User: Which surface of this NUDIX hydrolase, from the Bacteroidota/Chlorobiota group, does the antibody Fv cover?

Target: MPGYFPHFLILKLATLLYIKNSKNEFLLLERAKDPNKGLVSPPGGKLKTDIPESPFACAVREANEECGLVSDCNDWKLRGIITEFEYPALGNIMIFIMEYKKPFDTLPNEFSEGKFKFVSPENFKNYNIPETDKLFLWNFVLNNDDFFSIHIDCSVNPYKLTTEVK

Starting Fv: VH: QVQLKESGPGLVAPSQSLSITCTVSGFPLTRYNVHWVRQPPGKGLEWLGVITSSGRAMYNSALMSRLSINRDNSKSQVFLKLNSLQTDDTAIYYCARGSHDDDDYFEYWGQGTLVTVSA VL: DIQMTQSPASLSASVGETVTITCRASENIMAYLAWYQHKQGKSPQLLVYNAIYLEEGVPSRFSGSGSGTQFSLKINSLQPEDFGSYYCQHYVELPLTFGGGTKLEIK

Computed backbone of the complex, before any changes:
């Protein structure tokens, strides 16, 4: 069925990778390209929808490609799901929050998407953290180990959060 | 350091097949989509098809009965084949790389190769 | 398929003038739109991605705007090297389609 998708049905699927070193610092990427240029957030990427890829397979591939982190699917935990309605310019997005179960102590090389840093949560205030991460995601990621599901309505100002699970 | 370069036959007779090779460097084919675009003389740009980072090919519907795209990841090569050539297939043929985020805008293009279909 | 209608088809302007090229999509493409410059004898060159962001190395006299179905490329203080053809292209879904092009001639 190539060439026919009504765009009101378009859903982008992505992972965000939450990786810590042995000092409990998170591996974050200072973004080099717009629209998120200068923002500091976890690495990740889009799922390959033509296979299709699972969030676990995507995490394994993206971690290796971006961070040089070699892993298998059992090394990753699905911490949560985020849906975003009408995210500016990009539309509807589903994000899988993937947590790496082991420490990773190697600072990856800089690449076209940005520069990596290990950042302790106490120091997040020193970085340009995306507003949705600051208000919503980091609270869920940092404050419990359970699976969560949230919906963010980005068509309103301020964005409206709905907690679906947890 | 990212480069793409097309190599094609130049002149081809009608009813024959066209084969063009796009040789890439500076990125692995397993991470980026590679697209084919052509421009007939005096006309605009026309998207022909894509081979995805996963190796799946998708085609412009107007050409899909005659067109195939394949790749060899170990040689960093993408291949375009267009069968049953007509004179209006005369064009400059380009290969181009999609973005890192799987968005299909083309930051890097090959230099292009002219293919003339003439009796 | 999404049709991209580009206007004008050709345009003549003097050095130092400001010109605007427009692109209309037949369906909502949000901000999934790119602009290219294509000079005779060269490959197309990306100017703008995601409707409004300049590619690295593109002079700041270029700017993109719009979302949804209506988009513009503006060139302030036109320079002699800006002559050539300009194309919009959507990438919201396959098939990818280009506008018909705008040929910019410098007087």
């Amino acid at each position: 069925m190539p060439g026919y998708f009504p765009h009101f049905l378009i859903l982008k699927l992505a992972t965000l990778l939450y990786i810590k070193n042995s000092k409990n610092e998170f591996l974050l990427l200072e973004r080099a390209k717009d629209p998120n240029k200068g923002l500091v957030s976890p690495p990740g990427g889009k799922l390959k929808t033509d296979i299709p890829e699972s969030p676990f397979a995507c995490a394994v591939r993206e971690a290796n490609e971006e961070c040089g982190l070699v892993s298998d699917c059992n090394d990753w935990k699905l911490r949560g799901i985020i849906t975003e309605f009408e995210y500016p310019a990009l539309g509807n997005i589903m994000i899988f929050i993937m947590e790496y179960k082991k420490p990773f102590d190697t600072l990856p090389n800089e690449f076209s998407e940005g520069k990596f840093k290990f950042v302790s949560p106490e120091n997040f205030k020193n970085y340009n953290i995306p507003e949705t991460d600051k208000l919503f995601l980091w609270n869920f990621v940092l404050n419990n180990d359970d699976f969560f599901s949230i919906h963010i309505d980005c068509s309103v100002n301020p964005y409206k959060l709905t907690t679906e699970v947890k | 350091q990212v480069q793409l370069k097309e190599s094609g036959p130049g002149l081809v007779a009608p009813s024959q097949s066209l084969s063009i090779t796009c040789t890439v460097s500076g990125f692995p084919l397993t991470r980026y989509n590679v697209h084919w675009v052509r421009q007939p003389p005096g006309k605009g740009l026309e998207w022909l098809g894509v081979i995805t980072s996963s190796g799946r090919a998708m085609y412009n519907s107007a050409l899909m009965s005659r067109l195939s795209i394949n790749r060899d990841n170990s040689k960093s090569q993408v291949f375009l084949k267009l069968n049953s050539l007509q004179t209006d297939d005369t064009a400059i043929y380009y290969c181009a790389r999609g973005s890192h985020d799987d968005d299909d805008y083309f930051e890097y293009w090959g230099q292009g190769t002219l293919v003339t279909v003439s009796a | 398929d999404i049709q991209m209608t580009q206007s004008p088809a050709s345009l003549s302007a003097s050095v130092g003038e400001t010109v605007t090229i427009t692109c209309r999509a037949s369906e909502n493409i949000m901000a999934y739109l790119a602009w290219y410059q294509h000079k005779q004898g060269k490959s197309p060159q990306l100017l703008v991605y995601n409707a409004i962001y300049l590619e690295e190395g593109v002079p700041s006299r270029f700017s993109g705007s719009g979302s949804g179905t209506q988009f513009s490329l503006k060139i302030n203080s036109l320079q002699p090297e800006d002559f050539g053809s300009y194309y919009c292209q959507h990438y919201v879904e396959l098939p990818l389609t280009f506008g018909g092009g705008t040929k910019l001639e410098i007087k």

Expert: Mostly loops, with some helix and strand. The heavy chain meets largely charged residues, while the light chain covers more nonpolar ones. Every structure and binding outcome here is a computed prediction, with no measurement behind it. Numbering runs sequentially along each chain, and antibody residues are marked heavy or light.

User: Heavy Thr52 hydrogen-bonds to target Asp50, and light Glu27 rests against target His7 and hydrogen-bonds to it. Does heavy Thr52→His + light Glu27→Asn strengthen or weaken the complex?

Expert: It is predicted to weaken it greatly. No reliable bound arrangement emerges, so contacts cannot show which mutation is responsible.

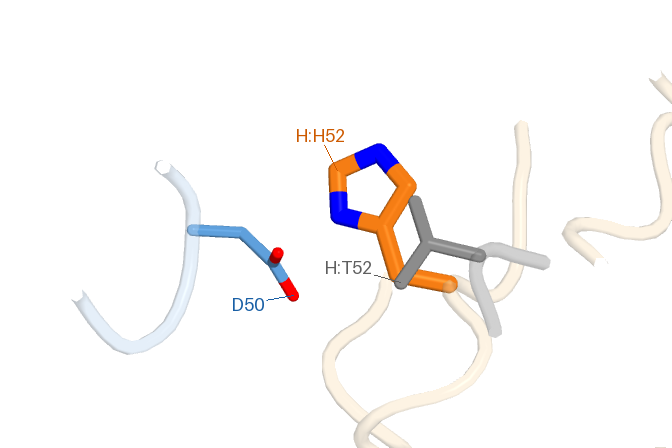
Heavy Thr52→His beside target Asp50, with the old side chain gray, the new one orange and the target blue. Only one of the repeated predictions is pictured each time, with dashes for its possible hydrogen bonds; the description keeps to bonds found in a majority of the models.

User: What happens to binding with heavy Thr52→Tyr alone, at that same Asp50 contact?

Expert: Predicted binding goes down. Tyrosine lies against target Asp50 without the hydrogen bond, suggesting that threonine's short reach places its hydroxyl better.

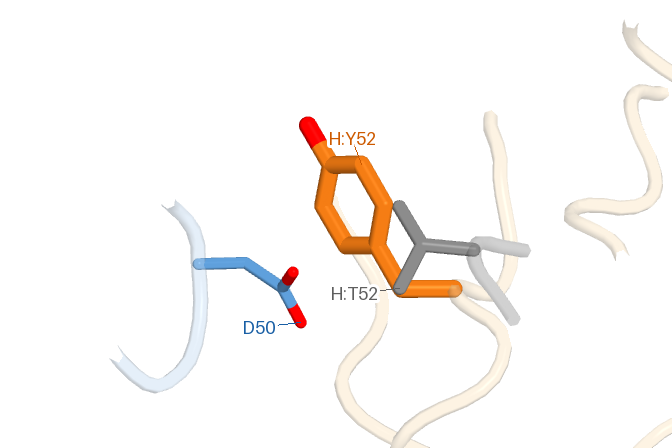
Heavy Thr52→Tyr beside target Asp50.

User: Heavy Arg56 touches target Asp50 and hydrogen-bonds to its backbone, while light Tyr53 sits on target Asp34 and Pro35. How does heavy Arg56→Lys + light Tyr53→Leu compare with the parent sequence, the best so far?

Expert: It is expected to bind far more weakly. The mutant cannot be placed on the target with confidence, leaving the cause open.

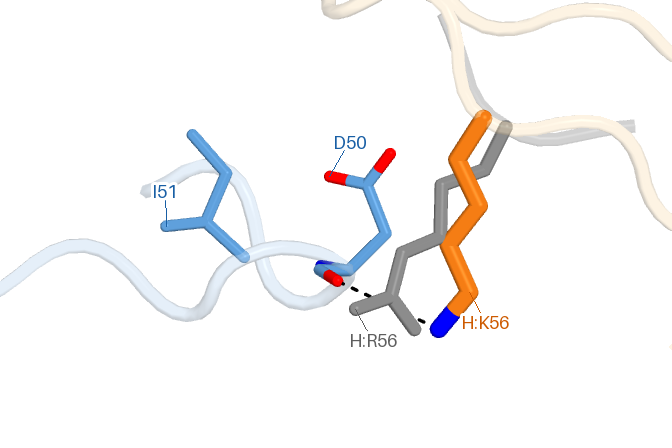
Heavy Arg56→Lys near target Asp50 and Ile51.

User: Is light Tyr53→Met, replacing just the ring on target Asp34 and Pro35, a stronger binder?

Expert: No, it is predicted to be much weaker, with no dependable docking. A flexible side chain may be a poor substitute for a flat aromatic face against proline.

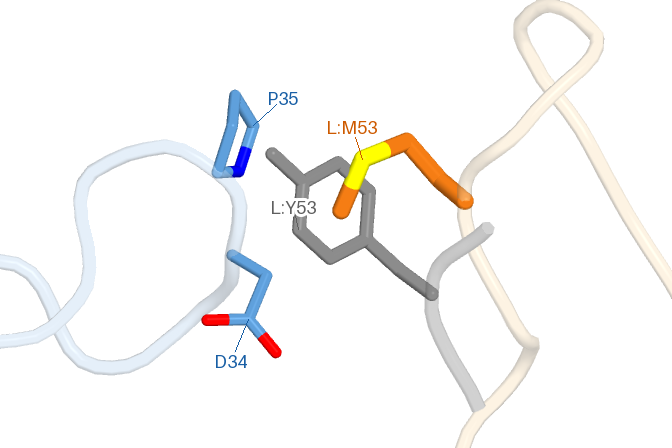
Light Tyr53→Met near target Asp34 and Pro35.

User: Heavy His100, in CDR-H3, leans on target Glu113. Does heavy His100→Tyr strengthen or weaken the complex?

Expert: It strengthens the modelled complex and joins the parent sequence. Tyrosine still touches target Glu113, reaches Phe111 and Glu66, and hydrogen-bonds to Glu66. The longer side chain probably fills this site better while offering the carboxylate a hydroxyl.

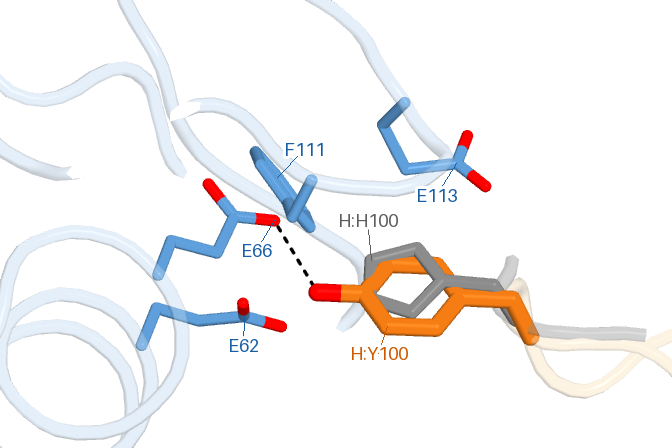
Heavy His100→Tyr among target Glu62, Glu66, Phe111 and Glu113.

User: What happens with heavy Arg56→Ile + heavy Met58→Lys + light Ile52→Gln? Of these, only the arginine has a steady partner, target Asp50.

Expert: Computed binding goes up, and all three carry forward. Heavy Ile56 rests against target Asp50 without the backbone hydrogen bond, and the other two still make no lasting contact. The contacts neither explain the gain nor single out a mutation.

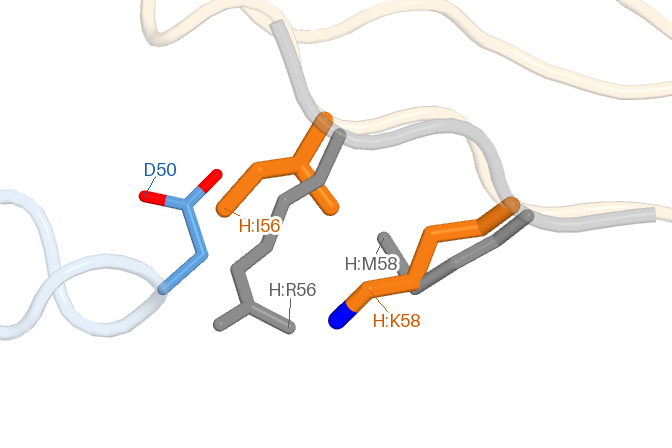
Heavy Arg56→Ile + heavy Met58→Lys with target Asp50.

User: Heavy Thr30 makes a backbone hydrogen bond to target Lys48, and light Glu93 touches target Ile10. Describe how heavy Thr30→Asn + light Glu93→Asp binds.

Expert: It is predicted to bind about as well as the parent sequence, which is kept. Heavy Asn30 only grazes target Lys48, and light Asp93 shifts to target His7. Neither old contact seems essential, though opposing effects could cancel.

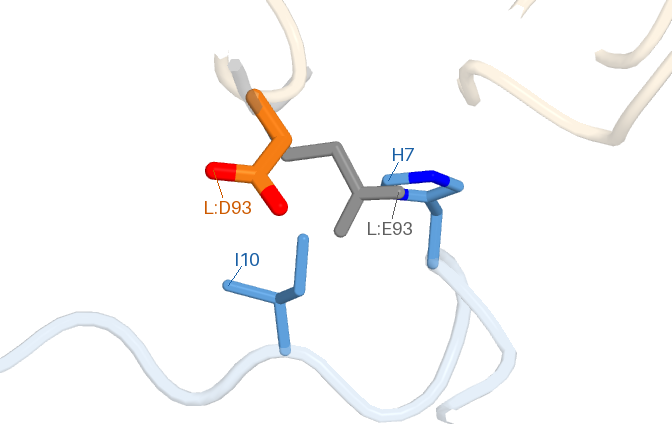
Light Glu93→Asp near target His7 and Ile10.

User: Is light Tyr53→Arg, at the contact with target Asp34 and Pro35, a stronger binder?

Expert: No, far weaker in the prediction. Arginine keeps target Pro35 but loses Asp34. As with methionine, the likely problem is the missing aromatic ring.

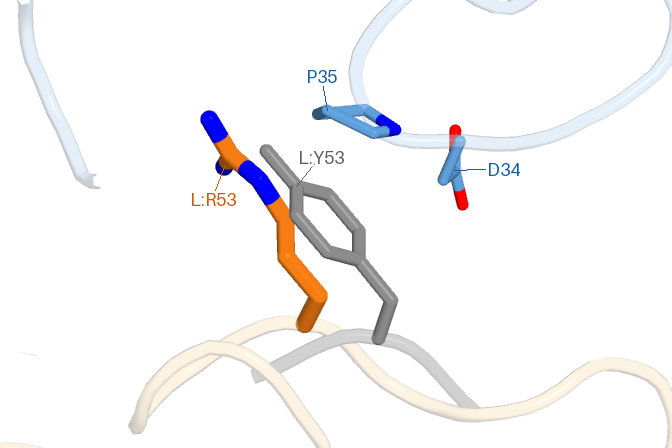
Light Tyr53→Arg beside target Asp34 and Pro35.

User: Heavy Tyr100 now contacts target Glu66, Phe111 and Glu113. Does the reversion, heavy Tyr100→His, strengthen or weaken the complex?

Expert: It weakens the predicted complex. Histidine touches target Lys33 and Glu113, giving up Glu66 and Phe111. Elsewhere, heavy Asp103 gains a salt bridge to target Lys12, while heavy Arg31 loses both its bridge to target Glu62 and its proximity to the like-charged Arg61. Tyrosine's reach again appears to matter.

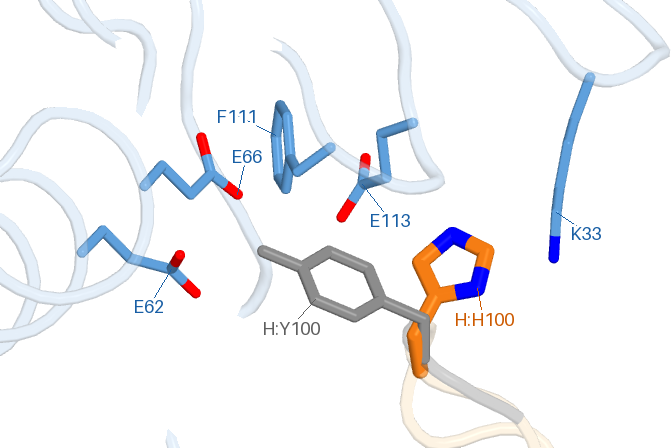
Heavy Tyr100→His among target Lys33, Glu62, Glu66, Phe111 and Glu113.

User: What happens to binding with light Glu93→Ile, where the glutamate lies against target Ile10?

Expert: It is expected to stay about level, so the parent sequence stands. Isoleucine finds no steady partner, suggesting that the glutamate's contact adds little.

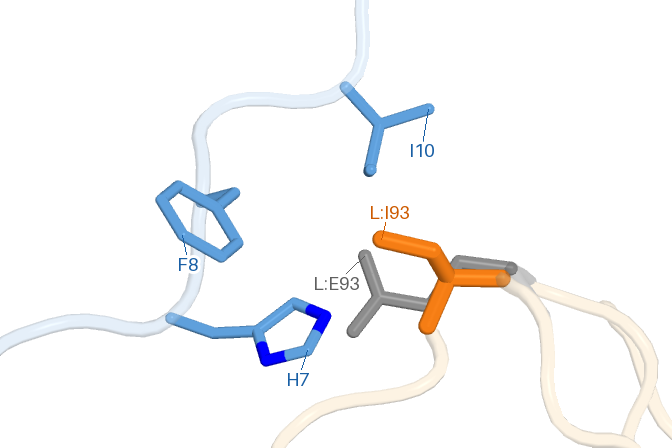
Light Glu93→Ile with target His7, Phe8 and Ile10.

User: Heavy Thr52 and Ser54 both hydrogen-bond to target Asp50, and the serine also touches target Ile51. How does heavy Thr52→His + heavy Ser54→Trp compare with the parent sequence?

Expert: Its modelled binding is far weaker. Histidine scarcely reaches target Asp50, although tryptophan hydrogen-bonds to it and lies against Lys48, Asp50 and Ile51. Bulk may disturb the close fit of CDR-H2, but this mutant cannot apportion the loss.

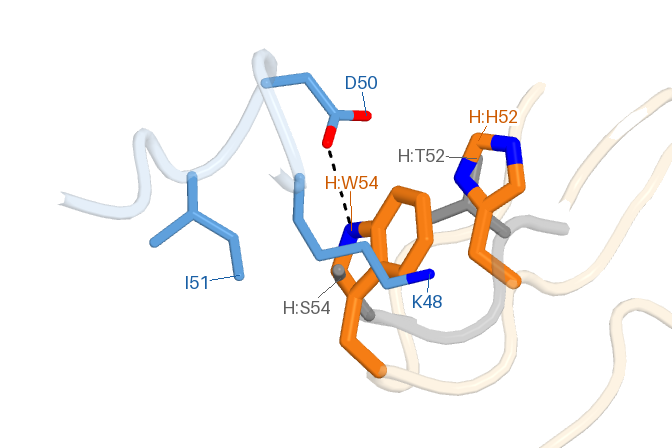
Heavy Thr52→His + heavy Ser54→Trp near target Lys48, Asp50 and Ile51.

User: Is heavy Ser54→Tyr, changing only that partner of target Asp50 and Ile51, a stronger binder?

Expert: No, it is computed to be much weaker. Tyrosine touches target Lys48, Ile51 and Arg61 but drops the Asp50 hydrogen bond. Heavy Arg31 loses its bridge to target Glu62 and trades one like-charged target neighbor, Arg61, for another, Lys48. Heavy Asp102 gains a bridge to that lysine. The ring probably displaces an arrangement that suits a small hydroxyl side chain.

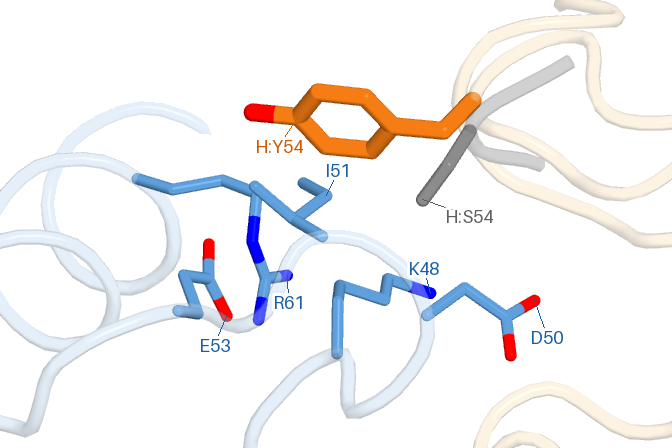
Heavy Ser54→Tyr among target Lys48, Asp50, Ile51, Glu53 and Arg61.

User: Light Met30 just brushes target Ala89, Leu90 and Gly91, and light Glu93 touches target Ile10. Does light Met30→Ile + light Glu93→Ile strengthen or weaken the complex?

Expert: It is predicted to strengthen it, and both enter the parent sequence. Light Ile30 settles onto target Ala89, Leu90 and Gly91, and light Ile93 onto target Phe8 and Ile10, plausibly burying more nonpolar surface. Since light Glu93→Ile alone is neutral, the gain seems to need light Ile30, by itself or through the pairing.

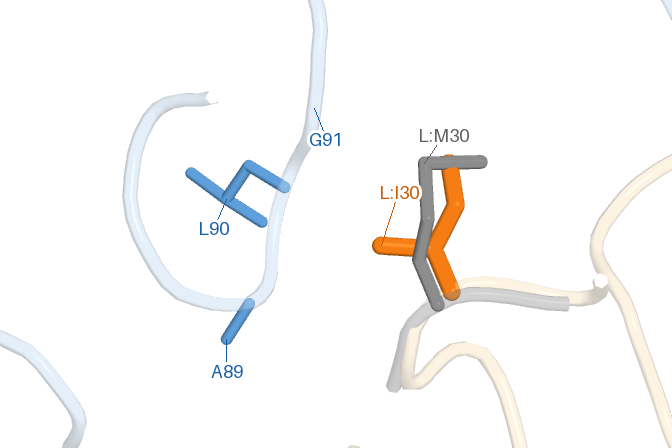
Light Met30→Ile beside target Ala89, Leu90 and Gly91.

User: What happens with heavy Tyr100→Pro, replacing the ring against target Glu66, Phe111 and Glu113?

Expert: Predicted binding falls. Proline only skims target Glu113, heavy Asp101 loses its backbone hydrogen bond to target Lys46, and heavy Arg31 no longer sits near target Arg61. Besides removing tyrosine's contacts, proline may reshape the loop.

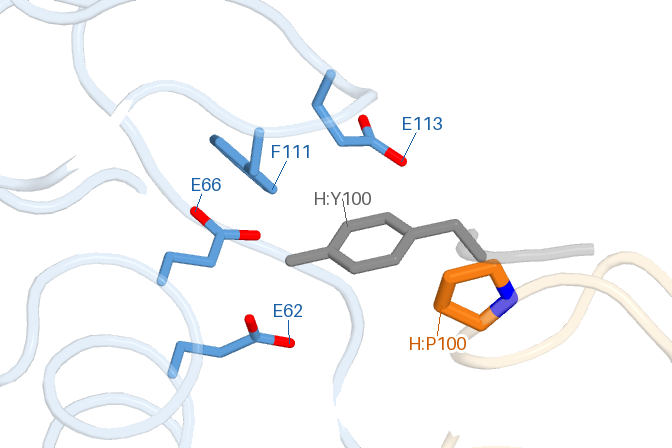
Heavy Tyr100→Pro with target Glu62, Glu66, Phe111 and Glu113.

User: Which design is best overall?

Expert: The one carrying heavy Arg56→Ile + heavy Met58→Lys + heavy His100→Tyr + light Met30→Ile + light Ile52→Gln + light Glu93→Ile. It is predicted to bind far better than the start, with a confidently modelled interface.

Final Fv: VH: QVQLKESGPGLVAPSQSLSITCTVSGFPLTRYNVHWVRQPPGKGLEWLGVITSSGIAKYNSALMSRLSINRDNSKSQVFLKLNSLQTDDTAIYYCARGSYDDDDYFEYWGQGTLVTVSA VL: DIQMTQSPASLSASVGETVTITCRASENIIAYLAWYQHKQGKSPQLLVYNAQYLEEGVPSRFSGSGSGTQFSLKINSLQPEDFGSYYCQHYVILPLTFGGGTKLEIK

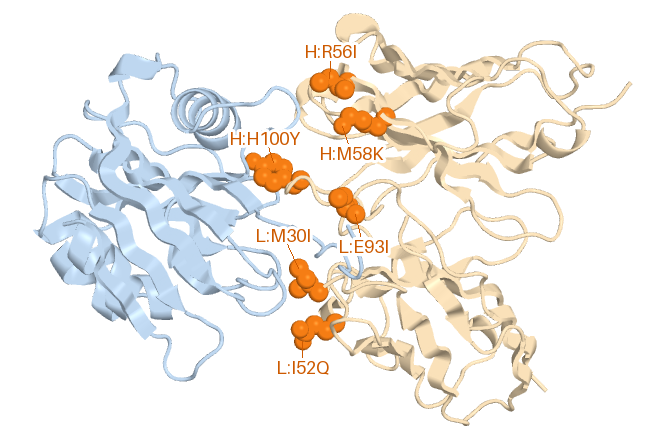
The final complex, with the target pale blue, the antibody pale orange and side chains that differ from the start as orange spheres.

User: What does this target want from a binder?

Expert: The predictions favor tyrosine at heavy 100, reaching target Glu66 and Phe111, and at light 53, covering target Asp34 and Pro35. They favor small hydroxyl side chains at heavy 52 and 54 for target Asp50. They also favor isoleucines together at light 30 and 93, against the nonpolar patches around target Leu90 and Phe8.

Around these, heavy Arg31 pairs with target Glu62 and Glu65, heavy Asp103 with target Lys46, and light Tyr32 lies on target Lys12 and Leu90, though no mutant tests them. The predictions argue against bulky rings at heavy 52 or 54, nonaromatic replacements at light 53, and histidine or proline at heavy 100.